Fitting a helical minibinder to glycerol-3-phosphate cytidylyltransferase

This site on glycerol-3-phosphate cytidylyltransferase posed a problem of mixed chemistry. Nonpolar side chains, which favor burial, lay beside charged groups, which are costly to take out of water without a partner. A binder had to accommodate both. All structures and binding effects described here, however plausible, were computed and not measured.

Target sequence: MKTQRIGITFSSFDLLHAGHIKMLEEAKTVCDYLIVGLQIDPSHDRPNKNKPSQTIVERYIQLKAVNAVDEIIPYYTEEDLLDILKSFVIDVRIIGDDYMDKDFTGKKYCEEKGIEIFYNKRDHRFSTSDLRRRIYEAEKEKYSKAEPVK

Starting binder, 94 residues: NILEFYKERIEIYDKRAKRLLKKEKKEADDDDDDDKEENLKLAILILRLEMGELIKQLAKLSKKFGDVDDEDIEEIEKLVIKKFEDEFDDDDDD

Predicted complex (target, then binder):
């Protein structure tokens, strides 16, 4: 009898884009059931992080529409993240490959408990920063039409 | 076994909602906290919505595989409703 393999990944998923979808689809290739830890506001623990542009409810509704996502649990602090890892039976933790050579919350715990760490590939051209830039440039051009420069 | 899995998951969500509710009450006493308080309220709502989604998952398993009967689903539904009623009642003196 085969046991269900449970994966978990944590992010704010602000301004959901194609890169997020690709990451979640890849995550689902290494688990049968994918839990998403939805970060309420990363700026509370990490002052250099952007406050989300979307409300947590908007991000929740968007994630519920993603076929790869089976369960969503909001969390606030890095302590909450660790508590979630300890509360669920987790087989694989999915995190971006930009963390491969870094420490991150829960890494030691996963290693101690034998939870696999799967590093998502981050070489996609889709990013929140690029999306923000593209929107800014479009809005800037739109408003410059009111008084065109010679 | 499958029923126990869902009951344990409901308890996890309830514990997290209660923790956030305590933080929200604490933040309501602080006069510079309007964004944080709203985020906590919305997160509590999401935890309750996900508890409802677990009931939907259980109902699908009952229909697809016949692993779970209607009495098991009703038991989980009552557990969720009781958790909500306890939160709404707000008469916990602990």
């Amino acid at each position: 009898m085969k046991t269900q393999r449970i994966g978990i990944t944590f992010s704010s998923f602000d301004l959901l884009h194609a890169g997020h979808i690709k990451m979640l689809e890849e995550a689902k290739t290494v688990c049968d059931y994918l839990i998403v830890g939805l970060q309420i506001d990363p700026s509370h623990d990490r002052p250099n992080k952007n406050k989300p542009s979307q409300t947590i409810v908007e991000r929740y509704i968007q994630l519920k529409a993603v076929n790869a996502v089976d369960e969503i649990i909001p969390y606030y602090t890095e302590e909450d993240l660790l508590d979630i890892l300890k509360s669920f039976v987790i087989d694989v933790r999915i995190i971006g490959d930009d963390y491969m050579d870094k420490d991150f919350t829960g890494k030691k715990y996963c290693e101690e408990k034998g939870i696999e760490i799967f590093y998502n590939k981050r070489d996609h051209r889709f990013s929140t920063s690029d999306l923000r830039r593209r929107i800014y440039e479009a809005e800037k051009e739109k408003y410059s039409k009111a008084e065109p420069v010679k | 076994n499958i029923l126990e899995f869902y009951k344990e998951r409901i308890e996890i969500y309830d514990k997290r909602a209660k923790r956030l509710l305590k933080k929200e009450k604490k933040e309501a006493d602080d006069d510079d906290d309007d964004d944080k308080e709203e985020n906590l309220k919305l997160a509590i709502l999401i935890l309750r919505l996900e508890m409802g989604e677990l009931i939907k998952q259980l109902a699908k398993l009952s229909k697809k595989f016949g692993d779970v009967d209607d009495e098991d689903i009703e038991e989980i539904e009552k557990l969720v409703i009781k958790k909500f009623e306890d939160e709404f009642d707000d008469d916990d003196d602990d």

The binder met the target with two helices. Each mutant was made from the running best, initially the starting design, and compared with it.

The first mutant changed L to I at position 47, in helix 2, where leucine touched target I73 and P74. Applied to this binder, the edit was predicted to benefit binding, and it was kept. Isoleucine touched only P74. Its earlier branching may have fitted better, though the contacts did not explain the gain.

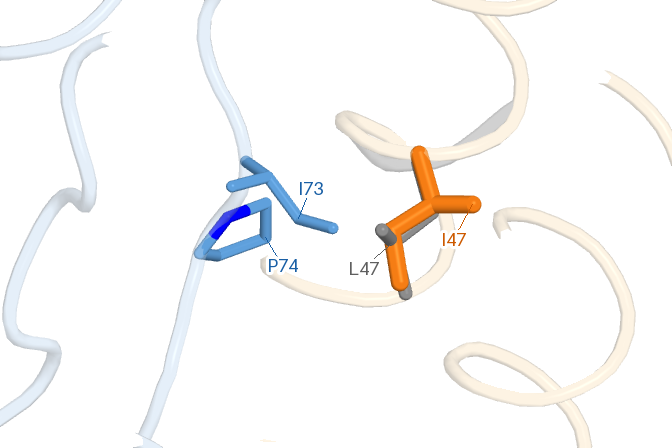
L to I at position 47 near target I73 and P74, with the old side chain gray, the new one orange and target residues blue. The close-ups each come from a single predicted structure, whose polar contacts are dashed; only those that persist from model to model count as bonds in the text.

The next mutant combined K to L at position 36 with Q to R at position 57, both in helix 2. Lysine lay against target H44 and Y76, and glutamine hydrogen-bonded to target Y33. Relative to the running best, the pair seemed to leave predicted complex formation essentially unaffected, and was dropped. Leucine retained only Y76, while arginine kept the Y33 bond, rested against that residue and bonded to the target's D70 backbone. Gains and losses may have cancelled.

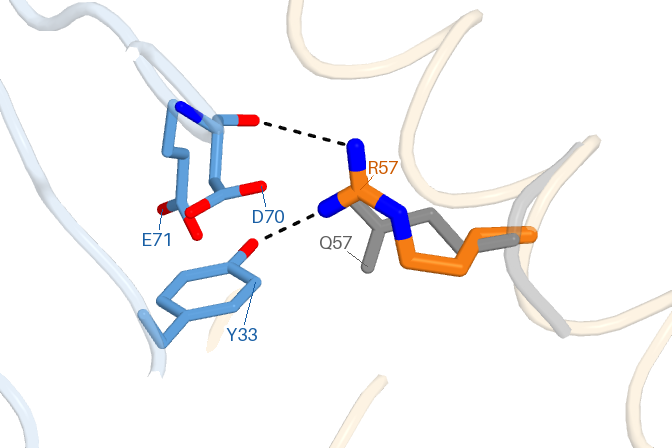
Q to R at position 57, with target Y33, D70 and E71.

In helix 1, Y to V at position 13 replaced a tyrosine that touched target E71, I73 and F88 and hydrogen-bonded to E71 and the I72 backbone. For this variant, the modelled interface bound far worse, and no reliable complex emerged. Valine probably failed to fill the space, and it had no hydroxyl for the polar partners.

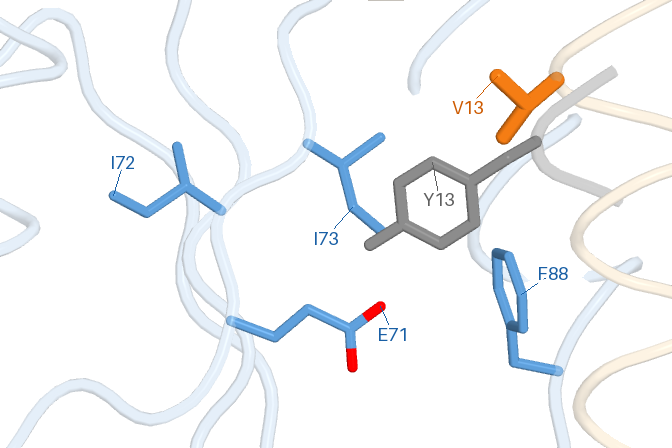
Y to V at position 13, with target E71, I72, I73 and F88.

K to E at position 36 reversed the charge beside target H44 and Y76. The edit was predicted to be about neutral for binding and was set aside. Glutamate touched and hydrogen-bonded to both residues. Elsewhere, binder D33 paired with target K51, and binder I46 reached target V57. Position 36 appeared to have little charge preference.

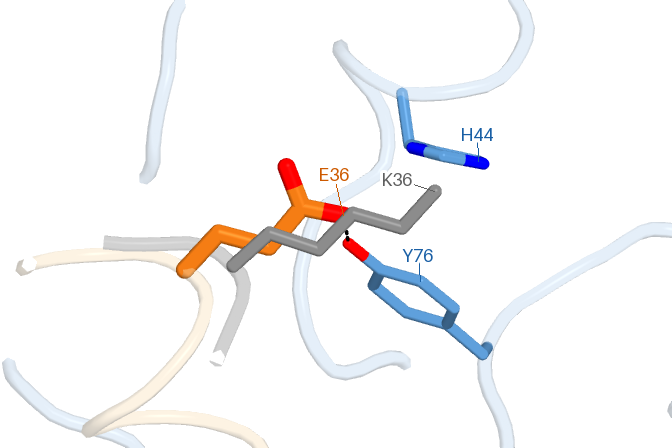
K to E at position 36, with target H44 and Y76.

Another mutant paired I to L at position 12, in helix 1, with L to R at position 54, in helix 2. Isoleucine rested on target S87 and F88, whereas leucine only grazed target E71. Relative to the running best, the pair seemed to disfavor complex formation in the prediction, and the binder could not be placed reliably. Either altered packing at 12 or a longer, charged side chain at 54 could have been responsible.

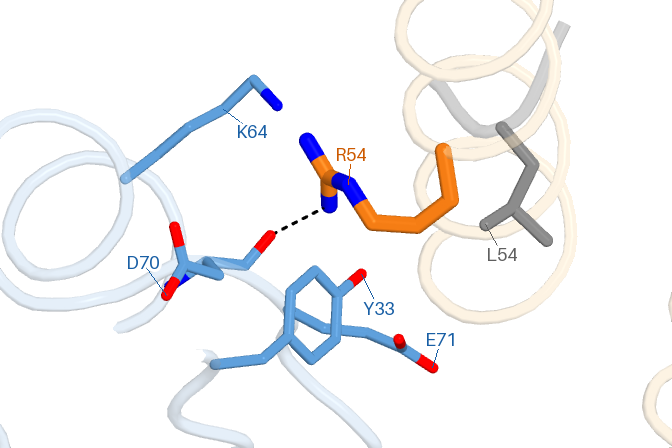
L to R at position 54, with target Y33, K64, D70 and E71.

R to P at position 9 replaced a helix 1 arginine that formed a salt bridge with target E71 and leaned on F88. For the proline variant, the computed interface bound far worse, with no dependable arrangement. Proline could not pair with the carboxylate and, lacking a backbone NH, may also have distorted the helix.

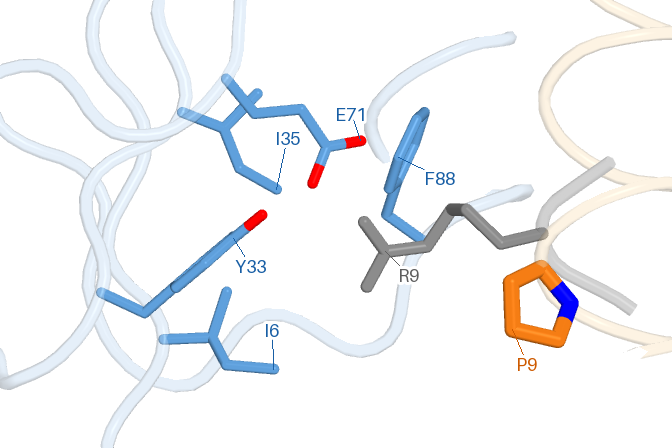
R to P at position 9, overlaid on the earlier pose, with target I35, E71 and F88.

D to N at position 33 altered a loop residue with no lasting target contact in the running best. Applied to this binder, it was predicted to be roughly neutral and was not retained. Asparagine found no steady partner either, so the lost charge probably mattered little.

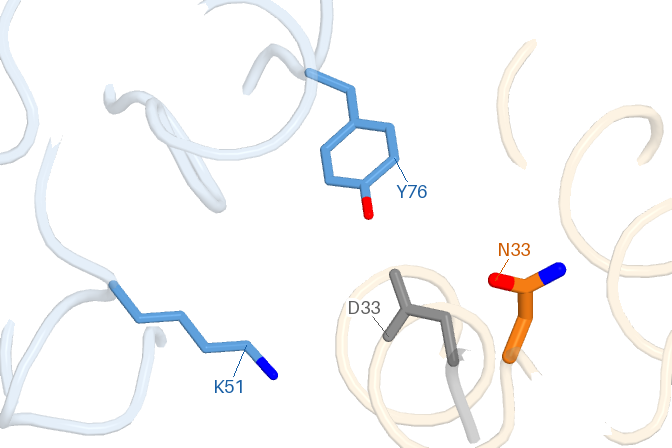
D to N at position 33, with target K51 and Y76.

L to F at position 54 revisited the leucine that grazed target E71. Relative to the running best, it seemed to strongly disfavor predicted complex formation, leaving no trustworthy placement. Both mutants with a larger residue here fared poorly, suggesting limited room at the interface or within the binder itself.

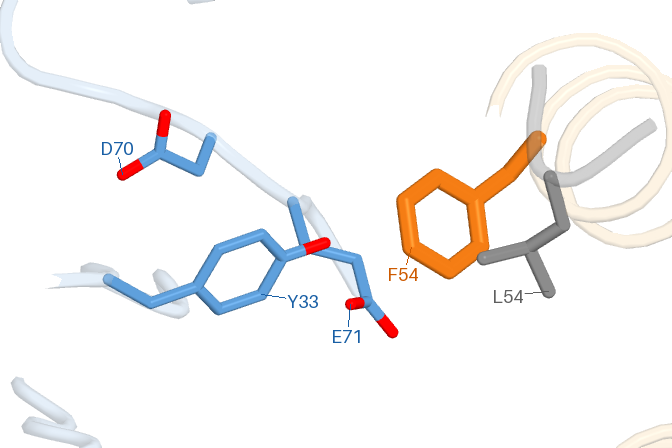
L to F at position 54, overlaid on the earlier pose, with target Y33, D70 and E71.

A to S at position 43 added a hydroxyl to a helix 2 residue touching target I40 and P74. For this variant, the modelled interface bound much as before, and alanine stayed. Serine kept both neighbors, and binder I46 reached target V57. Serine was presumably small enough to fit but gained no hydrogen bond to the target.

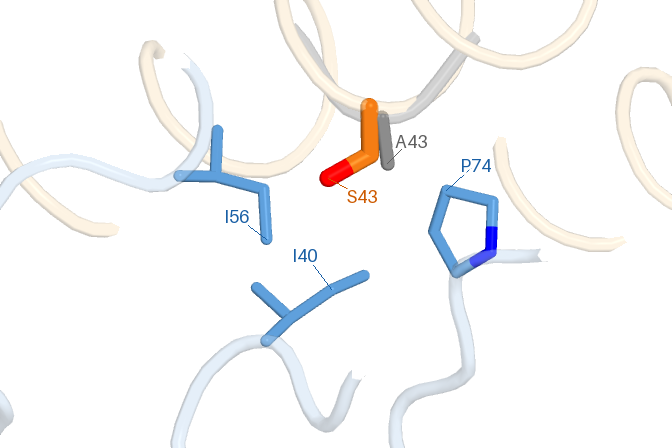
A to S at position 43, with target I40, I56 and P74.

I to R at position 46 replaced a helix 2 residue nestled against target I56, Y60 and P74. The edit was predicted to be highly detrimental to binding, and no convincing complex was found. A long, charged side chain was probably costly to bury in this largely nonpolar patch.

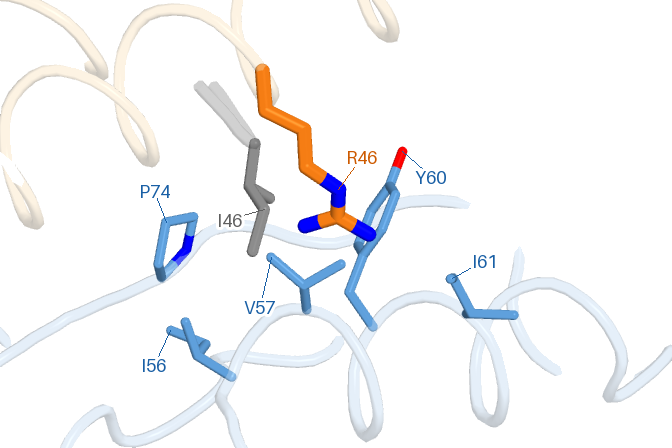
I to R at position 46, overlaid on the earlier pose, with target I56, V57, Y60 and P74.

N to Q at position 39 lengthened a helix 2 amide that touched target I40. Relative to the running best, it seemed to leave computed complex formation about the same, and was passed over. Glutamine instead met target T55 and hydrogen-bonded to the I56 backbone. Binder K36 lost target H44 and binder L42 lost target I56, perhaps offsetting the new bond.

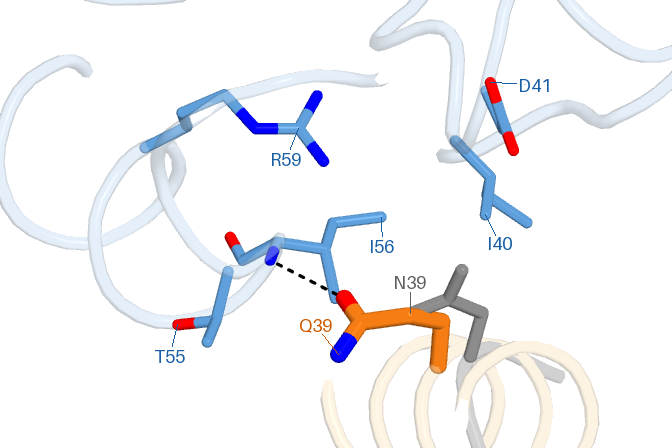
N to Q at position 39, with target I40, T55 and I56.

K to Y at position 23 replaced a helix 1 lysine that formed a salt bridge with target D80. For this variant, the interface was predicted to bind better, and it became the running best. Tyrosine lay against target Y76, T77 and D80 and hydrogen-bonded to the latter two. Binder I46 gained target V57, while binder Y13, K36 and N39 gave up some contact. The ring probably covered more surface while its hydroxyl still supplied a partner for D80.

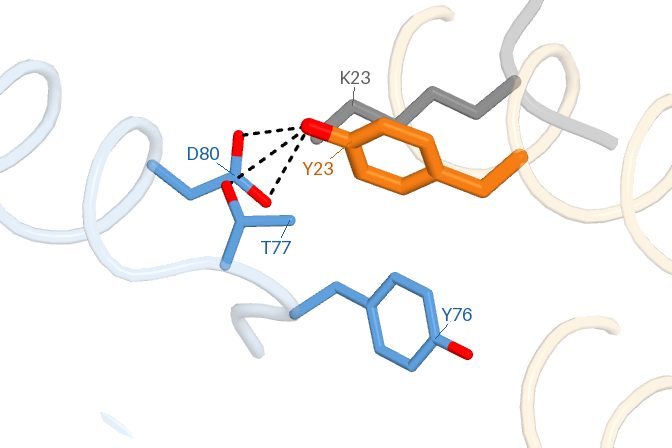
K to Y at position 23, with target Y76, T77 and D80.

L to Y at position 20 changed a helix 1 residue touching target I40. Applied to this binder, the edit was predicted to be beneficial and was carried forward. Tyrosine kept I40, reached target P74 and Y75, and hydrogen-bonded to the P74 backbone. Binder Y13 regained its bond to the target's I72 backbone, although binder Y23 no longer rested on target T77. Greater reach with a polar tip likely suited this strand edge.

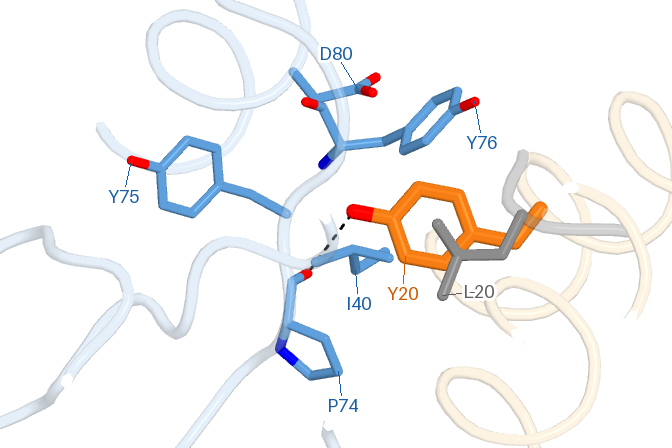
L to Y at position 20, with target I40, P74 and Y75.

A further mutant joined I to K at position 46 with E to Q at position 50, in helix 2. Isoleucine touched target I56, V57, Y60 and P74. Glutamate lay against target Y60 and I72, hydrogen-bonded to Y60 and the I72 backbone, and formed a salt bridge with K64. Relative to the running best, the pair seemed to strongly disfavor modelled complex formation, giving no reliable placement. The arginine result suggested that charge at 46 could suffice to explain this, but losing the salt bridge may have contributed.

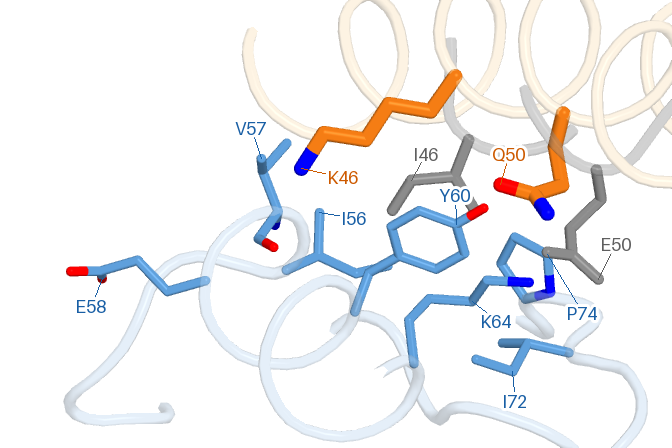
I to K at position 46 and E to Q at position 50, overlaid on the earlier pose, with target I56, V57, Y60, K64, I72 and P74.

In helix 1, I to R at position 2 accompanied R to F at position 16. Isoleucine had no steady target contact, while arginine touched target I73 and I84 and paired with D80. For this variant, the computed interface bound better, and both edits were kept. Binder R2 likewise found no steady partner, and F16 lay against target I73, D83 and I84. Binder K15 gained a hydrogen bond to target S87, while binder Y20 lost target Y75 and binder E53 lost its salt bridge to target K64. An aromatic ring plausibly suited the target's isoleucines, but neither edit was tested alone.

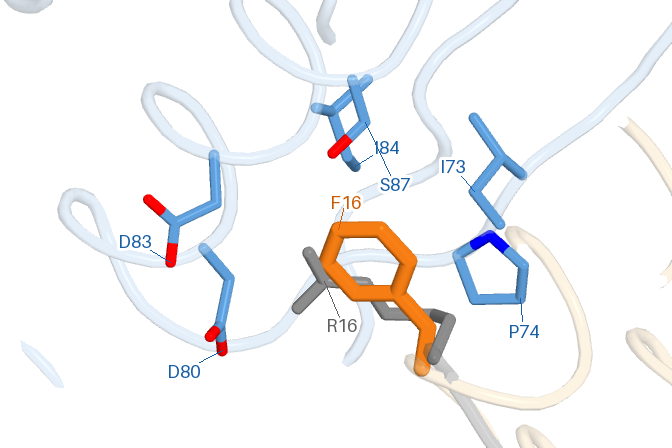
R to F at position 16, with target I73, D80, D83 and I84.

That mutant was the overall best, carrying R2, F16, Y20, Y23 and I47. Its interface was modelled with confidence, and it was predicted to bind far better than the starting design.

Final binder: NRLEFYKERIEIYDKFAKRYLKYEKKEADDDDDDDKEENLKLAILIIRLEMGELIKQLAKLSKKFGDVDDEDIEEIEKLVIKKFEDEFDDDDDD

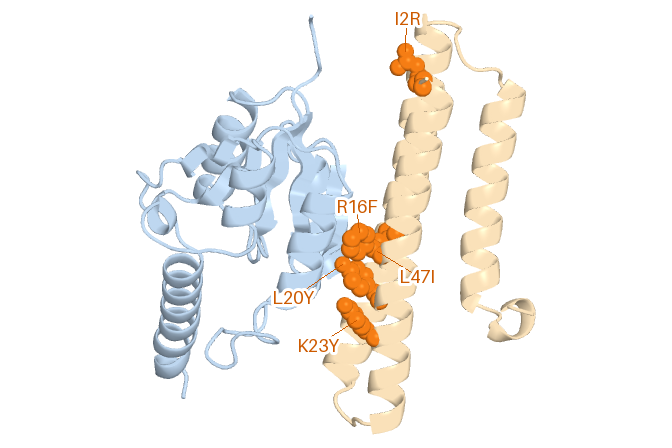
The final complex, with the target pale blue, the binder pale orange and side chains that differ from the start as orange spheres.

The predictions favored a binder that covered the target's E71 to P74 strand and its neighbors with nonpolar surface while supplying polar partners. In helix 1, this meant arginine at 9 for target E71 and tyrosines at 13, 20 and 23 for target E71, the strand backbone and D80. Phenylalanine at 16 was favored as part of a pair. In helix 2, isoleucines at 46 and 47 suited the patch around target P74, with a small residue at 43. The acid at 50 paired with target K64, though its contribution was never isolated. Binder positions 33, 36 and 39 tolerated change without clear gain. The predictions argued against proline at 9, a small residue at 13, positive charge at 46 and extra bulk at 54.